# Antibody variants against an IS200/IS605 family transposase

The target was an IS200/IS605 family transposase: MGKHYRKSSHSVFSIEVHIVWITKYRYKVLKGDVAIRTRDMIRRICTEENAEILSGVVSDDHVHILVSIDPSTSISKLVQYLKGKSSRKLQQDFPHLKKRYWGQHLWARGYFAVSTGNVSSKMIEEYIAHHFEEEDQGGDLFRIE

The starting antibody Fv, with heavy (H:) and light (L:) chains each numbered sequentially, was: VH: QVQLQESGPGLVKPSETLSLTCTVSGFSVSYYNWHWVRQAPGKGLEWLGVILTSGRTRYNTPFTSRLTISVDTSKNQFSLKLSSVTAADTAVYYCARRDWFSFDHWGQGTLVTVSS VL: EIVLTQSPDFQSVTPKEKVTITCRASQGVIPLLHWYQQKPDQSPKLLIKHASTLESGIPSRFSGSGSGTDFTLTINSLEAEDAATYYCQQTYTSRSTFGQGTKLEIK

Predicted structure:
């Protein structure tokens, strides 16, 4: 709860959300041209879904974006589009990915989403670390608000 | 190749409106977020604001009442207007593109002096 | 507002020395912190993105590290051309901010 809370922005309200998701099996495949194409696709998909990327990074094995969205936007649907469309297109454009994943999904199941704040950075770091330590079983399905 | 170029008057009188335009070439203004940053002589970088792909804006808090950033897609340009200027607004003004996380392209900067 | 405090404000250095500049954020911003170099009368130039990733074309003597709130830019063997002012920047929130700058001089 802050002093600059919503009353000063009556005409248009948006929320800012950090979203993180990882590659299936934590393969470090998001390098070079793959990383560039991933960035372009995420930008395009966000534009189509009326989500605005404010900042982010494509790392070797995960994606982290900060987006501005309307409160009515389904974050889960946005992520579904981001992961689904990019998995298909990247495997079409980069045959070594299609071979490495045997034509299956590029991304692990699930994602992490959190609003901005001091604690959110630590939560993001812990999410990324837990996937390294907990899951060798292929995809986990956890989401933290 | 992406290039950004600031243009506008180099001298503005106190109490008037400072108006600058950034012309973008090599890329569509519609696909990125576009920023203004300034630097007073001998001082550090100061972020002023951004216009998002939707046309929505975010301004640095001290400037919310005086700053307007707009885009003209037909000319592939975006613009800055800063009203009620004083000598404290004398600075080099940069336009910049952010590619998600950092400013990867900057204009050359244009000095605007606020003086009688 | 996220405040970035750099240290030192100014440092006079000898060529070939290792130079360390720090940036402390008022809250966690990992990994969305970046480093810029600005030479006199020039636009800022991106050196390091997301705390530790070297921008294409930047010499390998530059490196970045840090997590959470504490970040460091290191120049491993200073060259004369590295005399400049260095800024950190956070993009963890929509209202980006810069550190106040660190000026490096040769002598």
């Amino acid at each position: 709860m802050g002093k600059h809370y919503r009353k000063s922005s009556h005409s248009v309200f948006s929320i800012e959300v950090h979203i993180v998701w990882i590659t299936k099996y934590r393969y470090k495949v998001l390098k070079g041209d793959v990383a560039i194409r991933t960035r372009d696709m995420i930008r395009r998909i966000c534009t189509e879904e009326n989500a605005e990327i404010l900042s982010g990074v494509v790392s070797d094995d995960h994606v982290h974006i900060l987006v501005s969205i309307d409160p009515s936007t389904s974050i889960s649907k946005l992520v579904q589009y981001l992961k689904g469309k990019s998995s298909r297109k990247l495997q079409q454009d980069f045959p070594h990915l299609k071979k490495r994943y045997w034509g299956q999904h590029l991304w692990a199941r699930g994602y992490f989403a959190v609003s901005t704040g001091n604690v959110s950075s630590k939560m993001i770091e812990e999410y990324i670390a837990h996937h390294f330590e907990e899951e060798d079983q292929g995809g986990d399905l956890f989401r933290i608000e | 190749q992406v290039q950004l170029q600031e243009s506008g008057p180099g001298l503005v009188k106190p109490s008037e409106t400072l108006s600058l335009t950034c012309t973008v070439s090599g890329f569509s203004v519609s696909y990125y977020n576009w920023h203004w940053v300034r630097q007073a002589p001998g001082k550090g970088l100061e972020w002023l604001g951004v216009i998002l792909t939707s046309g929505r804006t975010r301004y640095n808090t001290p400037f919310t009442s005086r700053l307007t950033i707009s885009v003209d897609t037909s000319k592939n340009q975006f613009s800055l207007k800063l009203s009620s200027v004083t000598a404290a607004d004398t600075a080099v003004y940069y336009c910049a593109r952010r590619d998600w996380f950092s400013f990867d392209h900057w204009g050359q900067g244009t000095l605007v002096t606020v003086s009688s | 507002e996220i405040v970035l405090t750099q240290s030192p404000d100014f440092q006079s250095v000898t060529p070939k020395e290792k130079v360390t500049i720090t940036c402390r954020a008022s809250q966690g911003v990992i990994p969305l912190l970046h480093w810029y170099q600005q030479k006199p009368d020039q636009s800022p130039k991106l050196l390091i993105k997301h705390a530790s990733t070297l921008e294409s074309g930047i010499p390998s003597r530059f490196s970045g590290s840090g997590s959470g709130t504490d970040f460091t830019l290191t120049i491993n063997s200073l060259e004369a051309e590295d005399a400049a002012t260095y800024y950190c920047q956070q993009t963890y929130t929509s209202r980006s901010t810069f550190g106040q700058g660190t000026k490096l001089e040769i002598k």

Nothing here was measured; all structures and outcomes were computational predictions.

## CDR-H2 and the light-chain loops

Our first candidate was H:R58->Q/L:L32->V, and the predicted outcome was a large loss of binding. H:R58 had made a salt bridge with E16 and a hydrogen bond to S68 (residues without a prefix are the target's), while L:L32 had rested against G56. The variant could not be placed reliably. Losing the charge pair may have hurt, but so may the shorter valine.

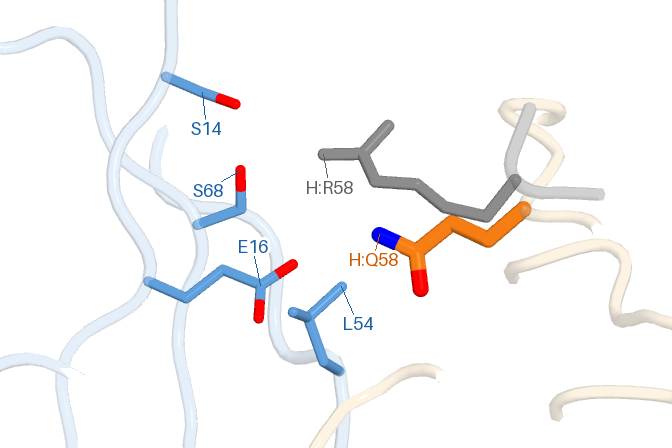
H:R58->Q near target E16 and S68, with the old side chain gray, the new one orange and target residues blue. Only one of the repeated predictions is pictured each time, with dashes for its possible hydrogen bonds; the discussion ignores those that don't recur across predictions.

Next came L:P31->N/L:Y92->F, and the model suggested higher affinity than before. L:N31, like the proline, only grazed the target. L:F92 gave up tyrosine's hydrogen bonds to S120 and S121, but extended its packing from H18 and S121 to H64, V119 and I124. Nearby, L:I30 reached I124, and L:Q27 left N118. Broader nonpolar contact may have helped, and this became the current lead.

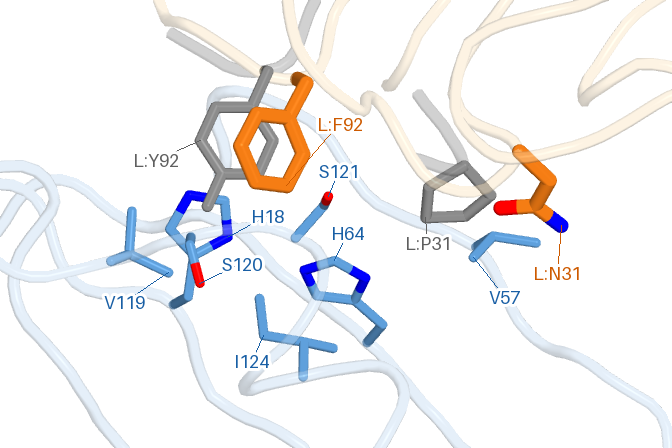
L:Y92->F and L:P31->N among target H18, V57, H64, S121 and I124.

## CDR-H3 and the strand around target G56

H:R56->M/H:W100->P likely favored complex formation. Methionine surrendered salt bridges with E52 and D70, and proline kept only I53 from tryptophan's broad footprint. So where might the gain have come from? The backbone of H:P100 hydrogen-bonded with that of G56, while H:F101 reached R43 and I65. Proline restricts the backbone, and perhaps it held the loop in a useful shape. Both substitutions joined the current lead.

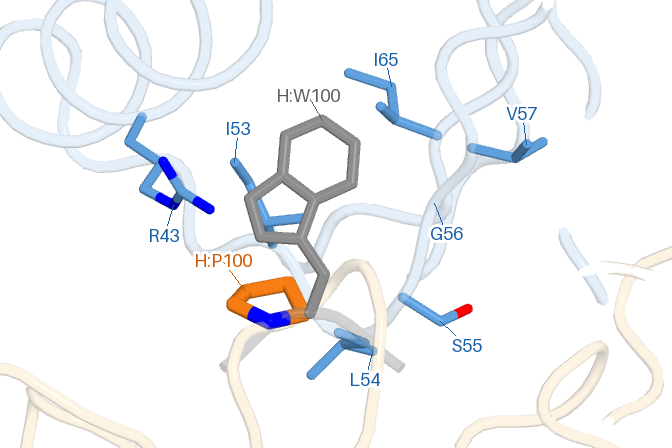
H:W100->P beside target R43, I53, G56 and I65.

We then come to H:D99->Q/H:P100->Y, which appeared in the model to impair binding severely. In the current lead, H:D99 formed a salt bridge with R43, and H:P100 met I53 and G56. No dependable complex emerged for the variant, so we can only suspect the lost charge or an altered loop.

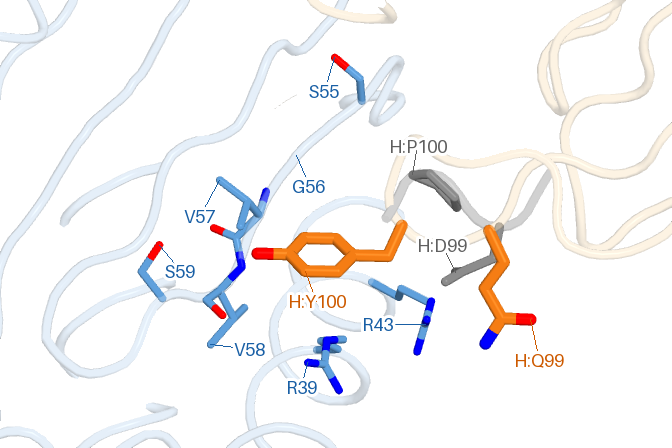
H:D99->Q/H:P100->Y laid onto the earlier pose, near target R39, R43 and G56.

With H:T53->V/L:T91->L, the binder was predicted to be about as tight as the current lead. Valine lacked threonine's hydroxyl but hydrogen-bonded to E52 through its backbone, and L:L91 kept the backbone bond to S55. Backbone bonds can survive a change of side chain, which probably explained the tolerance. Neither substitution was kept.

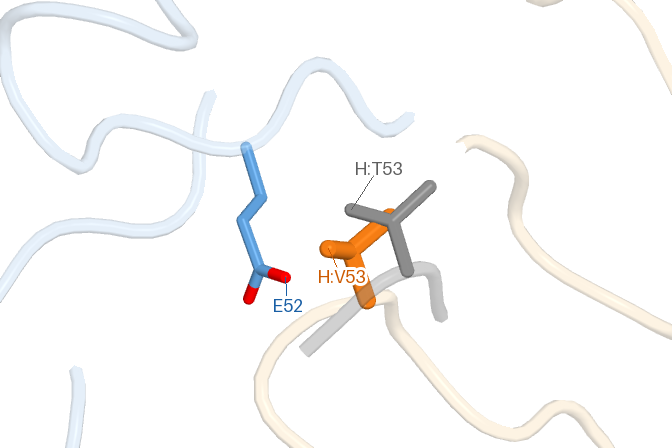
H:T53->V beside target E52.

Relative to the current lead, H:F101->S/L:T91->N made a roughly equivalent binder in the prediction. H:F101 had lain against R39, R43, G56 through V58, and I65; serine instead touched S55 and hydrogen-bonded to the G56 backbone. L:N91 still bonded to S55. H:P100 lost its I53 contact and backbone bond, but new packing, including H:Y32 on R43 and L:S94 on L54, may have compensated. The lead stood.

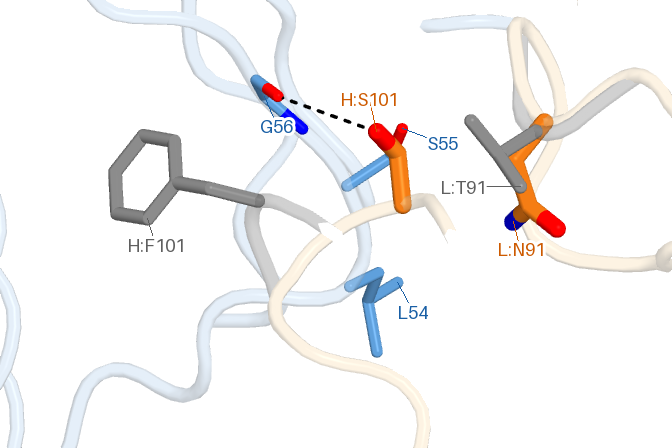
H:F101->S/L:T91->N near target L54, S55 and G56, with the old binder laid onto the new pose.

The computed outcome of H:P100->S/L:G28->S was a large loss of binding. H:S100 touched V57 in place of I53 and G56, and L:S28 found no lasting partner where glycine had skimmed S121. The antibody shifted, and H:T53 and H:S54 lost hydrogen bonds to E52. A more flexible CDR-H3 could have allowed that slip.

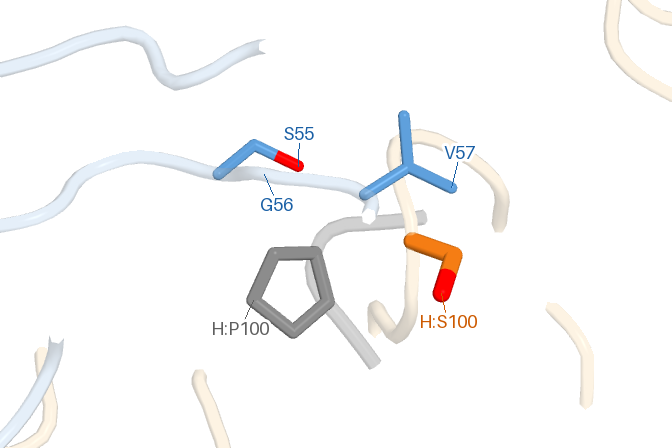
H:P100->S near target S55, G56 and V57, with the old binder laid onto the new pose.

## Around target L54 and H18

For H:R98->L/L:F92->L, the model suggested far lower affinity. H:R98 had hydrogen-bonded to the L54 backbone, which a leucine side chain cannot do. L:L92 retained H18 but lost H64, V119, S121 and I124. Either change could have mattered, though leucine seemed a poor substitute for a broad, flat ring.

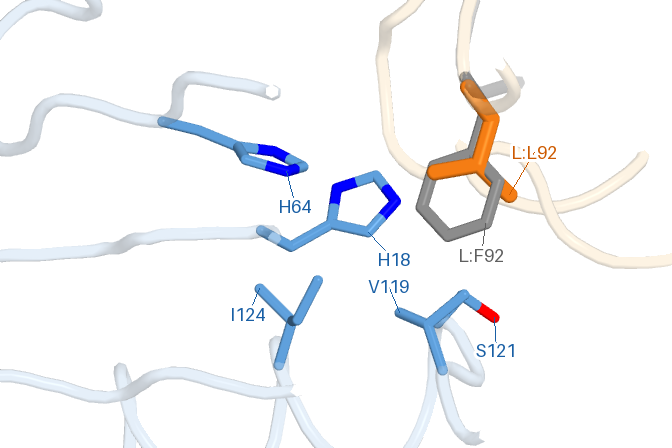
L:F92->L among target H18, H64, V119, S121 and I124.

H:R98->Y/L:L32->S likely disfavored complex formation. H:Y98 leaned on S55 instead of bonding to L54. L:L32 had covered G56 and V57, whereas the small, polar serine only brushed V57, and H:F101 also lost I65. Thinner nonpolar packing was a plausible cause.

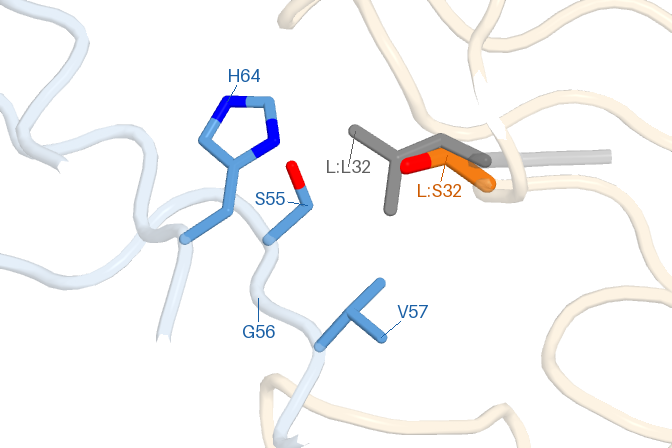
L:L32->S near target G56, V57 and H64.

The next candidate modeled, H:L52->I/H:R98->K, appeared to leave binding essentially unaffected, and the lead stayed. Isoleucine sat against E52 and L54 as leucine had. Lysine made no persistent contact, and H:S54 lost a hydrogen bond to E52. Notice what this implied: the bond from H:R98 to L54 was dispensable, so its loss alone probably did not explain the previous two results.

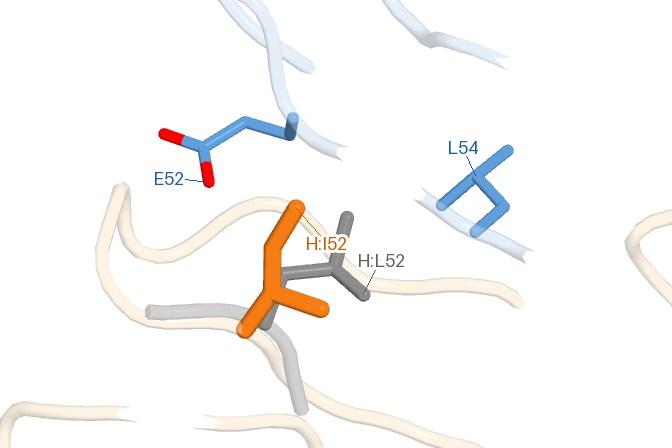
H:L52->I beside target E52 and L54.

With H:L52->H/H:P100->R, the binder was predicted to be far looser than the current lead. The old residues had offered nonpolar surfaces to the stretch from E52 to L54, and the variant had no trustworthy placement. A long, positive arginine near R39 and R43 might have been repelled, although the more polar histidine could also have contributed.

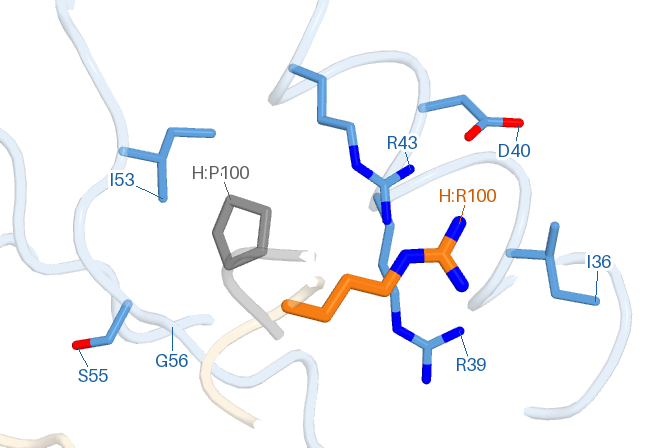
H:P100->R laid onto the earlier pose, near target R39, R43 and I53.

Against the current lead, H:L52->Y/L:T91->H gave a binder computed to be about equivalent, and it was not carried forward. Tyrosine preserved the packing on E52 and L54, and histidine preserved the backbone bond to S55. H:M56 picked up S68, while H:N33 lost its bond to I53. Both sites apparently had room for a ring.

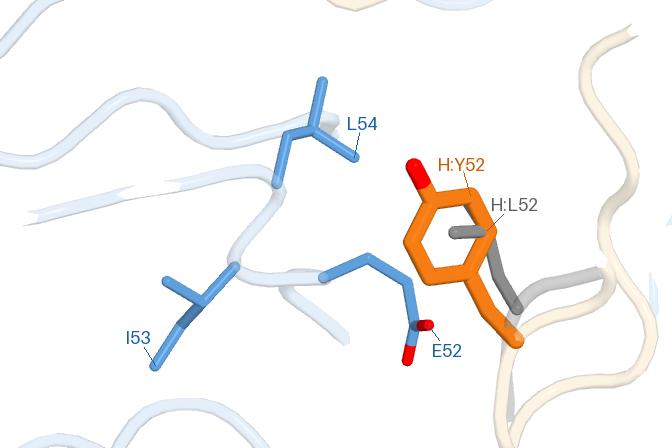
H:L52->Y beside target E52, I53 and L54.

The predicted outcome of H:N33->M/L:L32->I was no real change in binding, so the lead remained. Methionine traded a hydrogen bond to the I53 backbone for packing on L54. L:I32 left G56 and V57, only skimming S55 and H64. With H:T53 gaining packing on E52 and L:T91 a hydrogen bond to S55, gains and losses may have balanced.

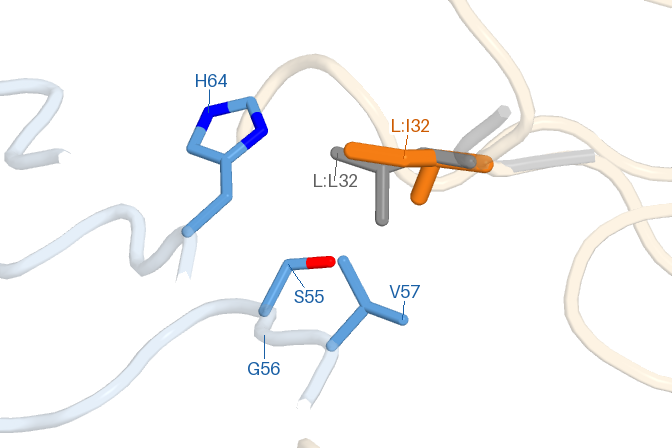
L:L32->I near target S55, G56, V57 and H64.

The model suggested that H:R98->N/L:F92->Y left affinity higher than before. Asparagine kept the bond to the L54 backbone with a shorter, neutral side chain. L:Y92 packed less widely than phenylalanine but regained a hydrogen bond to the S121 backbone. Meanwhile, H:D99 exchanged its R43 salt bridge for a backbone hydrogen bond, and H:P100 gained R43 while losing its bond to G56. Asparagine may have cost less to bury than arginine, but its effect was not isolated. This became the current lead.

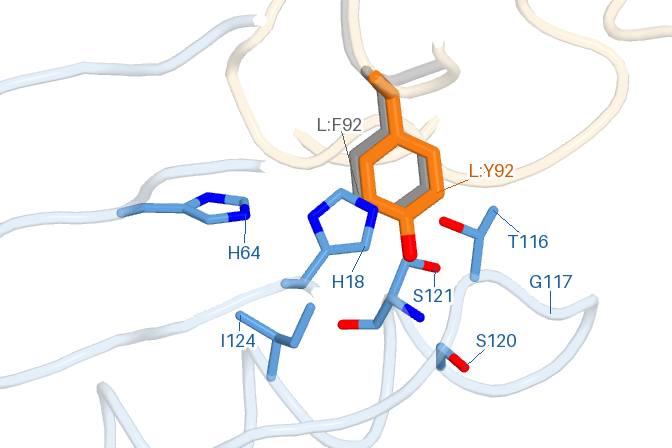
L:F92->Y among target H18, H64, S120 and S121.

## Target E52 and the helices

H:T53->D/H:P100->D was predicted to strongly disfavor complex formation. H:T53 had hydrogen-bonded to E52; aspartate instead paired with R43. H:D100 touched V57, where proline had met R43 and I53. The antibody shifted, drawing H:S54 away from E52. Repulsion between H:D53 and E52, or the missing proline, may have outweighed the new salt bridge.

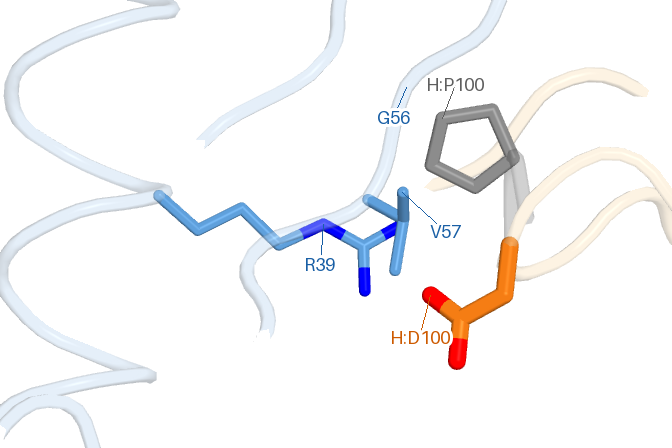
H:P100->D near target R39, G56 and V57, with the old binder laid onto the new pose.

When H:T53->D/L:I30->V was modeled, it appeared to impair binding severely. No reliable arrangement emerged. The proline was intact this time, adding to the suspicion that an acid suited E52 poorly. Still, L:I30 had lain against S121, I124 and E125, and shortening it could have hurt too.

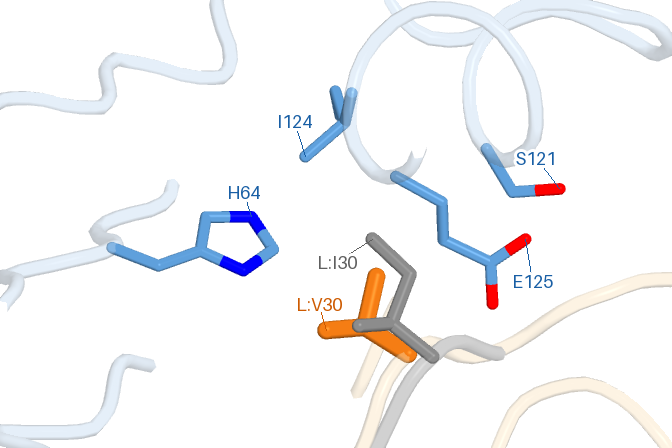
L:I30->V laid onto the earlier pose, near target S121, I124 and E125.

## The interface as a whole

The best design carried H:R56->M/H:R98->N/H:W100->P/L:P31->N, with L:Y92 as at the start, and was predicted to bind far better than the starting antibody.

Its sequence was: VH: QVQLQESGPGLVKPSETLSLTCTVSGFSVSYYNWHWVRQAPGKGLEWLGVILTSGMTRYNTPFTSRLTISVDTSKNQFSLKLSSVTAADTAVYYCARNDPFSFDHWGQGTLVTVSS VL: EIVLTQSPDFQSVTPKEKVTITCRASQGVINLLHWYQQKPDQSPKLLIKHASTLESGIPSRFSGSGSGTDFTLTINSLEAEDAATYYCQQTYTSRSTFGQGTKLEIK

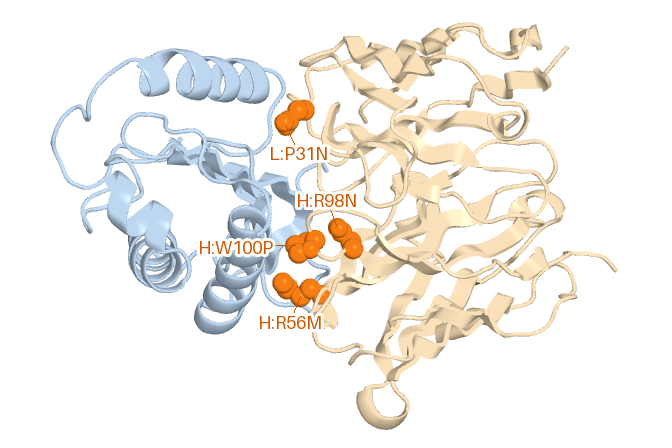
The final complex, with the target pale blue, the binder pale orange and side chains that differ from the start as orange spheres.

So what did the predictions favor? Above all, they favored a binder that followed the target strand from E52 to V57. H:N33 and H:N98 hydrogen-bonded to its backbone, while H:L52, H:P100, H:F101 and L:L32 supplied nonpolar packing. The neutral hydroxyl residues H:T53 and H:S54 met E52. Beyond that strand, the better designs had positive H:R58 facing E16, an aromatic ring at L:92 against H18 and S121, and hydrophobic L:I30 on the helix.

There was latitude at L:91, which bonded through its backbone, and at H:52, which accepted isoleucine or tyrosine. Even H:N33 and H:F101 could be replaced at little predicted cost.

Because substitutions came in pairs, the cautions remain inferences. The predictions argued against an acid at H:53, a lost charge at H:58, smaller side chains at L:30 or L:32, and leucine or tyrosine at H:98. They favored keeping the ring at L:92, and proline at H:100 over serine, tyrosine, arginine or aspartate.